The target was a DHHA1 domain-containing protein from a Bacteroidales bacterium, and the starting design was a 66-residue helical minibinder. Every structure and every statement about binding here is a prediction drawn from a modeled interface, not a measurement.

Target sequence: MGMALNERMTVLSELRTAYISLTKKDLTDFNHVKGDTEGFVNLPLSIKGINFSVLFIEKDNFVKLSFRSRGRFPVNEFASKYFAGGGHRNASGGESYDTLENTIKYFLKVLEENADRLKNVF

Starting design: SLSEDDFRSMAQPIVEDYGEDDDKSEELLEMIEDPDADPSTIFKALKELFKDSPVVQLFLAILEDN

Backbone model:
Amino acid sequence: MGMALNERMTVLSELRTAYISLTKKDLTDFNHVKGDTEGFVNLPLSIKGINFSVLFIEKDNFVKLSFRSRGRFPVNEFASKYFAGGGHRNASGGESYDTLENTIKYFLKVLEENADRLKNVF
Amino acid sequence: SLSEDDFRSMAQPIVEDYGEDDDKSEELLEMIEDPDADPSTIFKALKELFKDSPVVQLFLAILEDN
Repeated sequence: MGMALNERMTVLSELRTAYISLTKKDLTDFNHVKGDTEGFVNLPLSIKGINFSVLFIEKDNFVKLSFRSRGRFPVNEFASKYFAGGGHRNASGGESYDTLENTIKYFLKVLEENADRLKNVF
Repeated sequence: SLSEDDFRSMAQPIVEDYGEDDDKSEELLEMIEDPDADPSTIFKALKELFKDSPVVQLFLAILEDN
């Protein structure tokens, strides 16, 4: 799949969603330290029309997810239902015990199942 | 792929959050706001201003992919 090889950030404008994936190599190459996550997950919300942002961080044995939203899409419910997570309505976390690639594929599948809610700006 | 407006919208908070309140940061913010400024020129200026900031270099790698 060319998507994972070509882009760290993917924008799905019709779903008002963007996501960033960071591999273990990215974290090493850029000397990433904890505490930087909030900037990365918030970055796509600067894009006009984007209301839902997801950050995937590859760990040794799982993928850590961070969710942010603008407006009415409740990311805590999404995180709880699909990614063993939870949190605040506009800021939540989750995890996936799978590869980064499979985690993103599953995310895209469940994102599509929520398309009507994602397209609603209310 | 990102429009020029989307690139500028993402670049602006990077300079605001990670830049110093100095002349170089102000000039870069003005360039970002100038619709006639070329995005590749803005990107090059960002890389130079933040060349010693690993976190900003990762932000820029994210933008460069698009």

The binder sat on a largely hydrophobic patch, using its first and fourth helices. On helix 4, Leu58, Phe59 and Ile62 gathered around target Phe40, with Val55 beside them. Gln57 and Ala61 rested on target Phe30, and Asp65 formed a salt bridge with target Arg8. On helix 1, Asp6, Ser9, Met10 and Ile14 covered target Leu43, Ser46 and Ile47. Each variant below carried one or two binder substitutions and was compared with the current lead, initially this design.

## Variant 1: M10V

M10V shortened a methionine that lay against target Met9, Leu43 and Ile47. Predicted affinity decreased. Valine kept Leu43 and Ile47 but missed Met9, and binder Ser9 came away from target Ser46. A short, branched side chain probably could not span this patch.

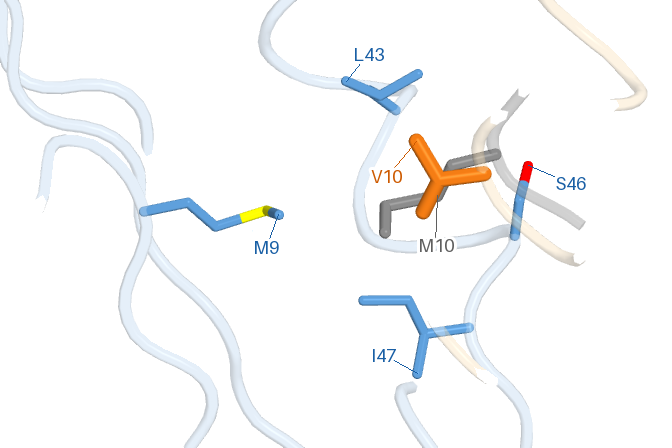
M10V beside target Met9, Leu43, Ser46 and Ile47, with the old side chain in gray, the new one in orange and target residues in blue. In every panel, a dashed line is a polar contact in that particular model; some don't hold up in repeat predictions, and the text doesn't count them.

## Variant 2: P54L and V55N

P54L replaced a proline that grazed target Phe30 and Asn31, while V55N replaced a valine against target Asp36 and Phe40. The result was a large decrease in predicted affinity. Leu54 reached target His32, and Asn55 kept only Asp36. A polar amide may have suited the edge of Phe40 poorly, though the leucine could also have been responsible.

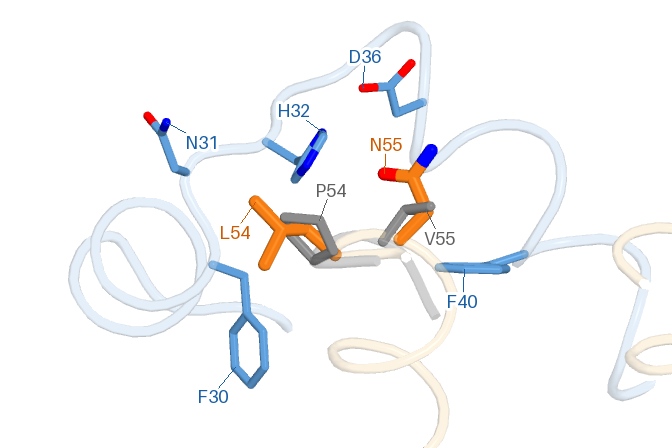
V55N and P54L with target Phe30, Asn31, His32, Asp36 and Phe40.

## Variant 3: D22S

D22S removed a charge from a binder loop residue with no stable target contact. Predicted affinity was essentially unchanged, and the serine also stayed clear of the target.

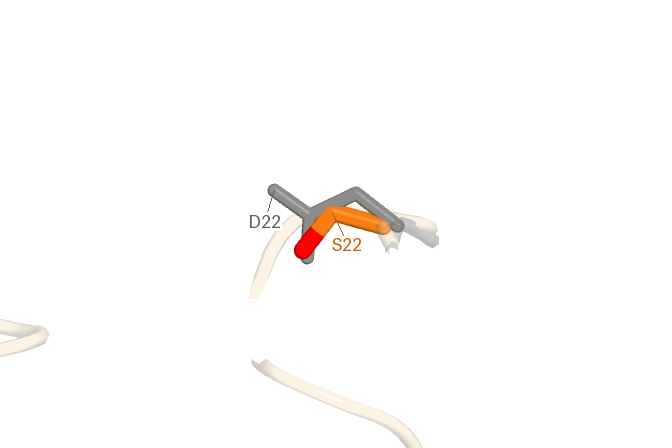
D22S, with no target residue near enough to show.

## Variant 4: L2Q

L2Q put a polar side chain in place of a leucine touching target Met9. Predicted affinity held steady. Gln2 made no lasting contact, and binder Val55 lost target Phe40. However, binder Asn66 settled against Met9 and binder Tyr18 hydrogen-bonded to target Asp36, so gains may have offset losses.

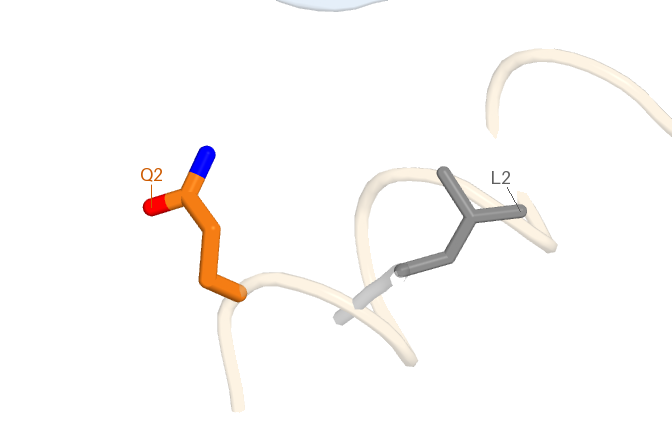
L2Q, with the old binder laid onto the new pose and no target residue in range.

## Variant 5: F59L and D65I

F59L trimmed a ring that touched target Gly39, Phe40 and Leu43. D65I removed an aspartate that lay against target Glu7 and held target Arg8 by a salt bridge and a backbone hydrogen bond. Predicted affinity stayed about the same. Leu59 kept only Phe40, and Ile65 made no stable contact. The binder shifted, bringing its Ile62 onto target Leu22 and its Leu2 off target Met9. The contacts did not explain why so much loss was tolerated.

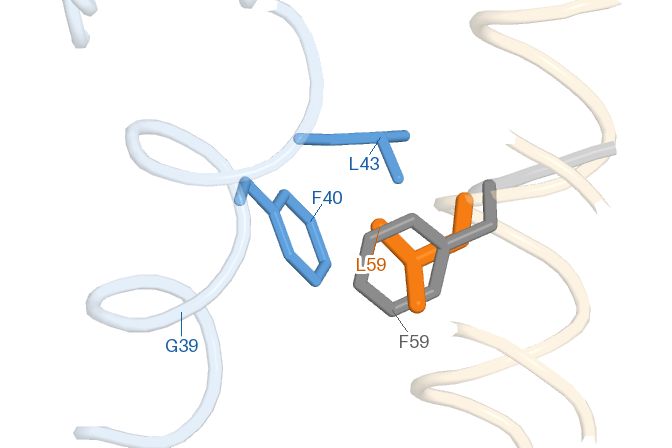
F59L with target Gly39, Phe40 and Leu43.

## Variant 6: M10L and L58I

M10L altered the side chain spanning target Met9, Leu43 and Ile47, and L58I the one against target Leu22, Phe30 and Phe40. Predicted affinity decreased sharply. Leu10 missed Met9, as valine had, and Ile58 traded Leu22 for target His32. Binder Ser9 and Gln57 also lost their contacts. Both substitutions preserved hydrophobicity, which suggested that shape mattered, although their effects could not be separated.

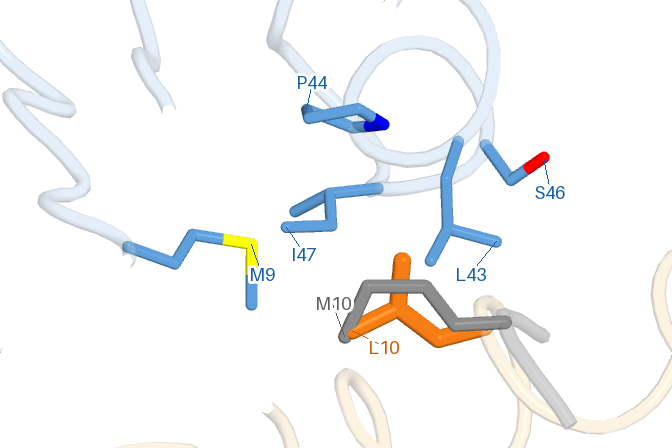
M10L with target Met9, Leu43, Pro44, Ser46 and Ile47.

## Variant 7: L58N

L58N placed an amide where leucine had met target Leu22, Phe30 and Phe40. Predicted affinity decreased. Asn58 kept both rings and hydrogen-bonded to target Asp36 and the backbone of target Asn31, but lost Leu22, as isoleucine had. Other contacts rearranged, with binder Leu2 and Ser9 leaving the target. The new hydrogen bonds apparently did not make up for leucine's fit among nonpolar side chains.

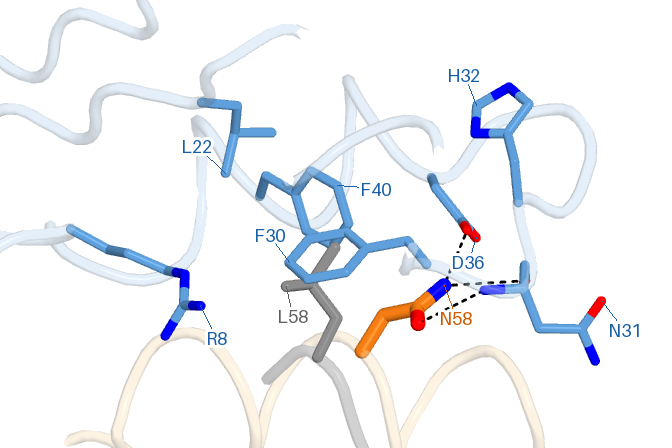
L58N among target Arg8, Leu22, Phe30, Asn31, Asp36 and Phe40.

## Variant 8: F59M

F59M exchanged the ring against target Gly39, Phe40 and Leu43 for a flexible chain. Predicted affinity increased, and this variant became the current lead. Met59 touched the same three residues, so the contacts alone did not account for the gain. Methionine may have followed the target helix more easily than a rigid ring, while retaining the reach that leucine had lacked.

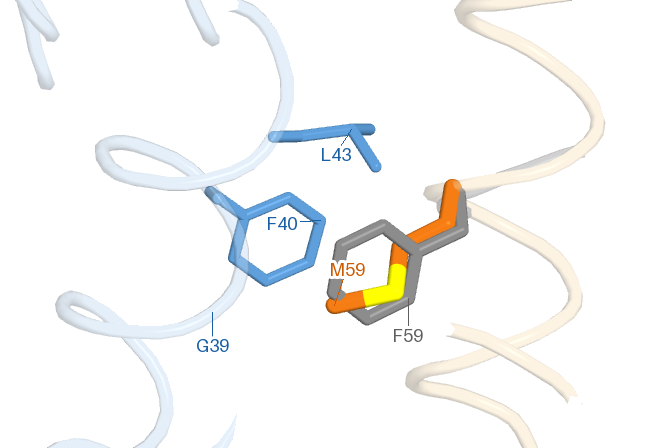
F59M with target Gly39, Phe40 and Leu43.

## Variant 9: V55M and D65E

V55M lengthened the residue against target Asp36 and Phe40, and D65E lengthened the acid beside target Glu7 and Arg8. Together they increased predicted affinity, and both were carried forward. Each kept its predecessor's contacts, including the salt bridge and backbone hydrogen bond to Arg8. Binder Pro54 now rested on target Phe30 and binder Leu58 reached Arg8, while binder Ala61 lost Phe30. Longer side chains of similar chemistry may have seated helix 4 better, but neither was tested alone.

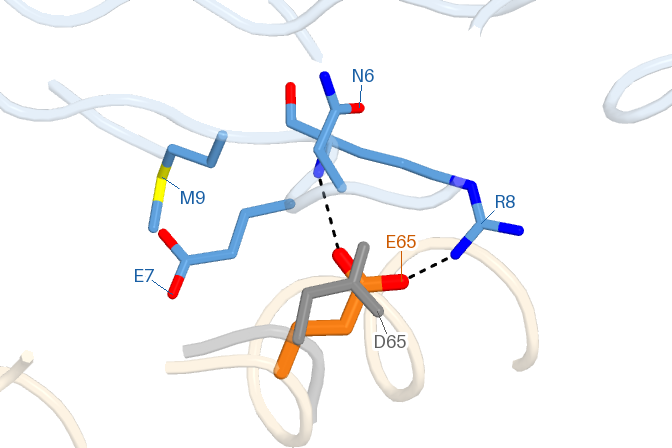
D65E with target Asn6, Glu7, Arg8 and Met9.

## Variant 10: I62Y

I62Y introduced a phenol ring where isoleucine nestled among target Arg8, Met9, Ile20 and Phe40. A large decrease in predicted affinity followed. The variant could not be placed on the target reliably, so its contacts were unknown. Tyrosine was probably too bulky for this enclosed site.

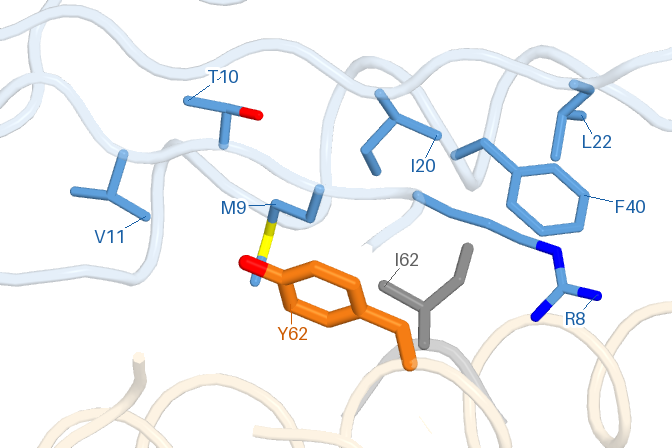
I62Y laid onto the earlier design's pose, with target Arg8, Met9, Val11, Ile20, Leu22 and Phe40.

## Variant 11: P54G and N66Q

P54G removed a proline resting on target Phe30 and Asn31, and N66Q extended a terminal residue that only brushed target Met9. Predicted affinity increased, making this the current lead. Gly54 hardly met Phe30, whereas Gln66 lay against Met9 and hydrogen-bonded to its backbone. Glutamine's extra methylene plausibly brought its amide within reach, though the glycine may have contributed too.

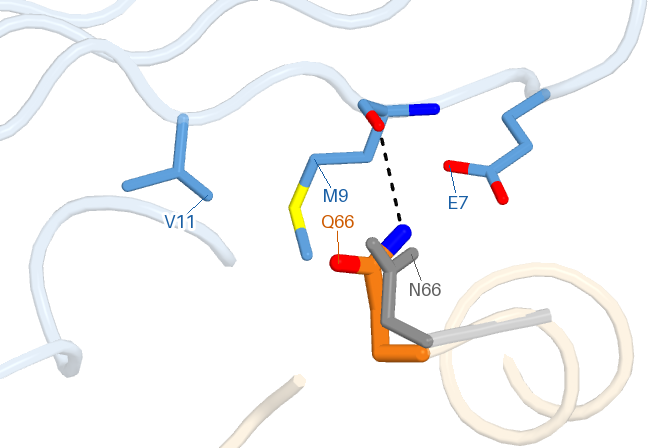
N66Q with target Glu7, Met9 and Val11.

## Variant 12: G54A and E65K

G54A added a methyl group at the fringe of target Phe30, and E65K reversed the charge paired with target Arg8. The pair decreased predicted affinity. Ala54 still only grazed Phe30, and Lys65 made no stable contact. Binder Ile62 and Gln66 each found another partner, but binder Leu2 left target Ile47, and binder Asp6 and Ser9 lost hydrogen bonds to target Lys48 and Ser46. Since losing the salt bridge had been tolerated in variant 5, repulsion between lysine and Arg8 was a plausible cause. An effect of the alanine could not be excluded.

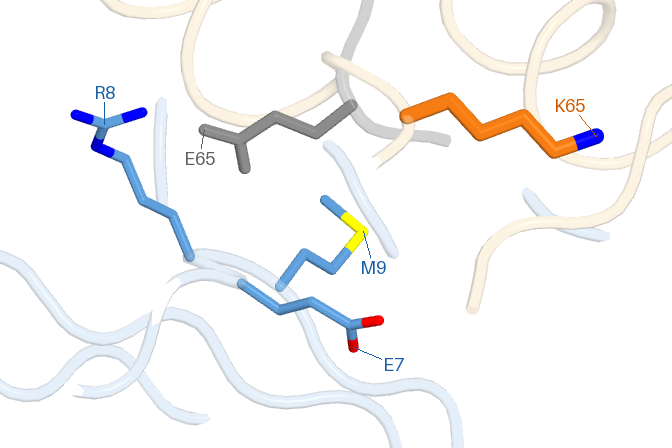
E65K with target Glu7, Arg8 and Met9.

## Variant 13: A37V

A37V enlarged a binder loop residue that lay off the interface. Predicted affinity showed no real change, and valine did not engage the target either.

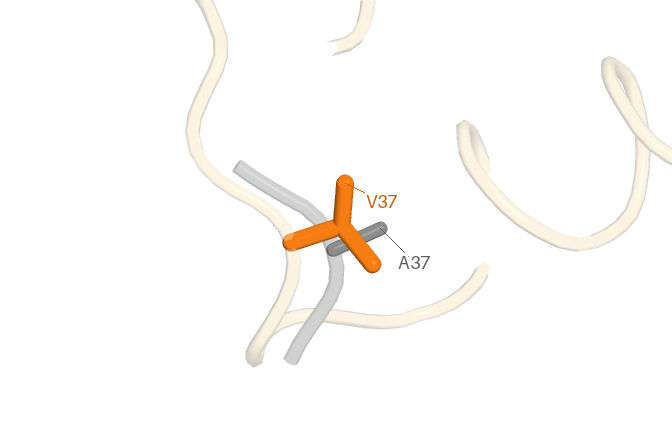
A37V, with no target residue close enough to draw.

## Variant 14: E4D and D38S

E4D shortened an acid on helix 1 and D38S removed one from a loop, neither in regular contact with the target. Predicted affinity remained level. Both new residues were likewise out of contact.

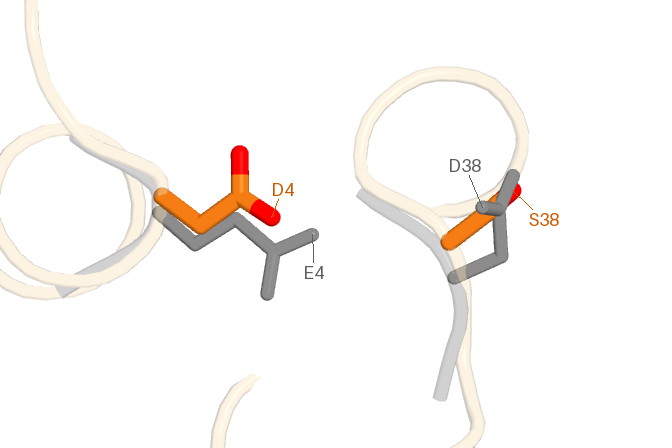
E4D and D38S, with no target residue nearby.

## Variant 15: S9A and D21P

S9A removed the hydroxyl from a serine that touched target Ser46 and hydrogen-bonded to it through the binder backbone. D21P changed a loop residue away from the interface. There was little change in predicted affinity. Ala9 kept both interactions, as a backbone bond needs no side-chain hydroxyl, although binder Met10 lost Ser46. Pro21 made no contact.

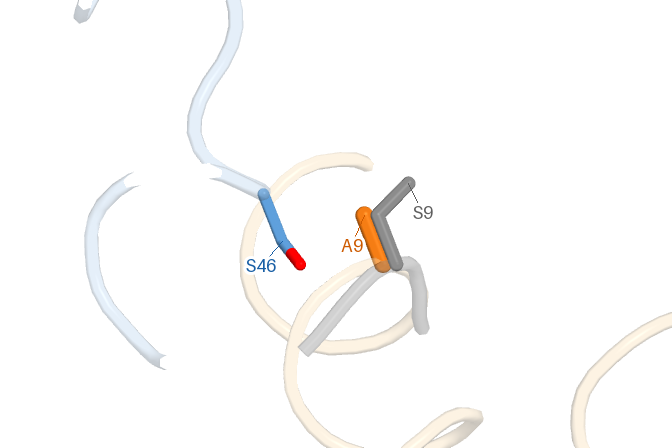
S9A beside target Ser46.

## Variant 16: S9A and K24E

S9A, at the contact with target Ser46, was now paired with K24E, a charge reversal on helix 2 off the interface. Predicted affinity was again about the same. Ala9 held Ser46, binder Met10 lost it, and Glu24 stayed clear, supporting the view that the hydroxyl was dispensable.

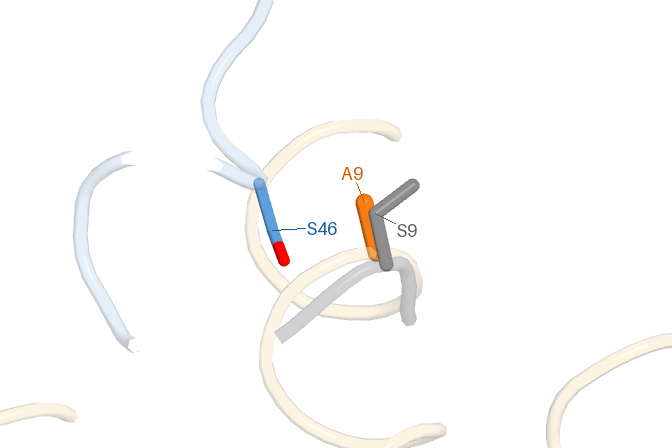
S9A next to target Ser46.

## Variant 17: E20K and E26D

E20K reversed a loop charge and E26D shortened an acid on helix 2, both without stable target contacts. Predicted affinity hardly moved, and neither replacement reached the target.

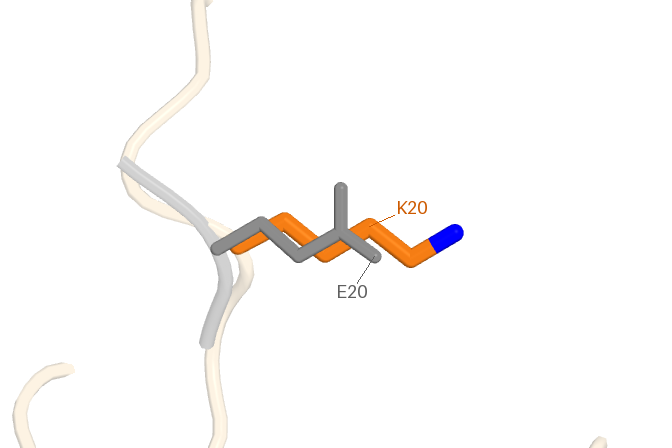
E20K, with no target residue in range.

## Variant 18: E20K

E20K was tried alone at the same noncontacting loop position. Predicted affinity stayed where it was. Lys20 again made no contact, so the previous result was unlikely to have concealed two opposing effects.

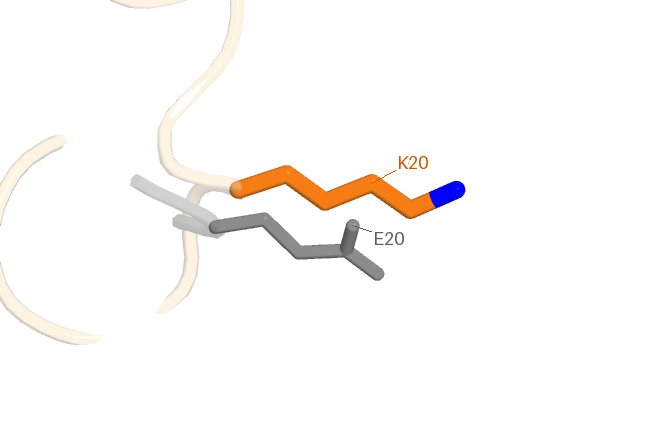
E20K, with no target residue near enough to show.

## Variant 19: Y18Q and L60I

Y18Q replaced a helix 1 tyrosine that skimmed target Gly39, and L60I changed a helix 4 leucine with no stable target contact. Predicted affinity decreased steeply. Neither new residue engaged the target, and the only other loss was binder Met10 leaving target Ser46, which had been tolerated before. The contacts therefore did not explain the result. One or both original residues may have supported the binder's own fold.

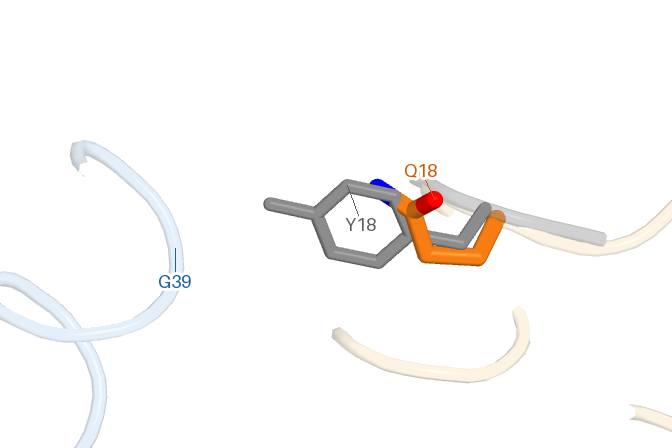
Y18Q near target Gly39.

## The final design

Variant 11 was the best design overall, carrying P54G, V55M, F59M, D65E and N66Q. Its predicted affinity was far higher than the starting design's, and its interface was modeled with confidence.

Final design: SLSEDDFRSMAQPIVEDYGEDDDKSEELLEMIEDPDADPSTIFKALKELFKDSGMVQLMLAILEEQ

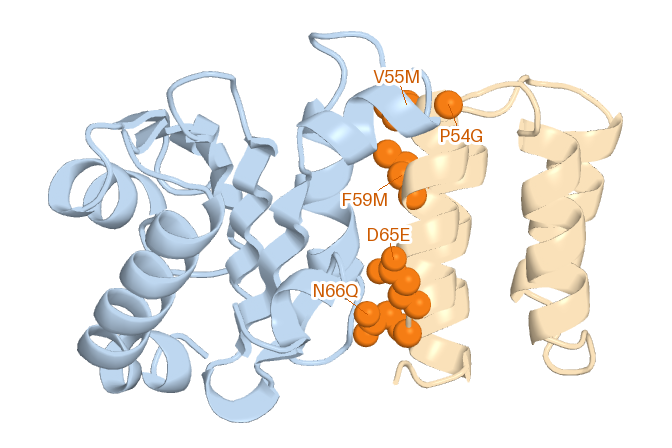
The final complex, with the target in pale blue, the binder in pale orange and side chains that differ from the start as orange spheres.

The predictions favored a closely fitted hydrophobic center on helix 4: leucine at binder position 58 against target Leu22, Phe30 and Phe40, methionine at 59 along target Gly39, Phe40 and Leu43, and isoleucine at 62 between target Met9, Ile20 and Phe40. On helix 1, they favored methionine at 10, the only residue tried there that reached target Met9 as well as Leu43 and Ile47. Serine or alanine served at 9.

Around that center, and on evidence from paired substitutions, they favored glycine at binder position 54, methionine at 55 beside target Phe40, glutamate at 65 facing target Arg8, and glutamine at 66 reaching the backbone of target Met9.

They disfavored a bulky ring at binder position 62, a polar amide at 58 and a short side chain at 10. Paired results also cautioned against a positive charge at 65, isoleucine at 58, leucine at 54 with asparagine at 55, and changing Tyr18 and Leu60 together. The other substitutions tried away from the interface offered no predicted gain.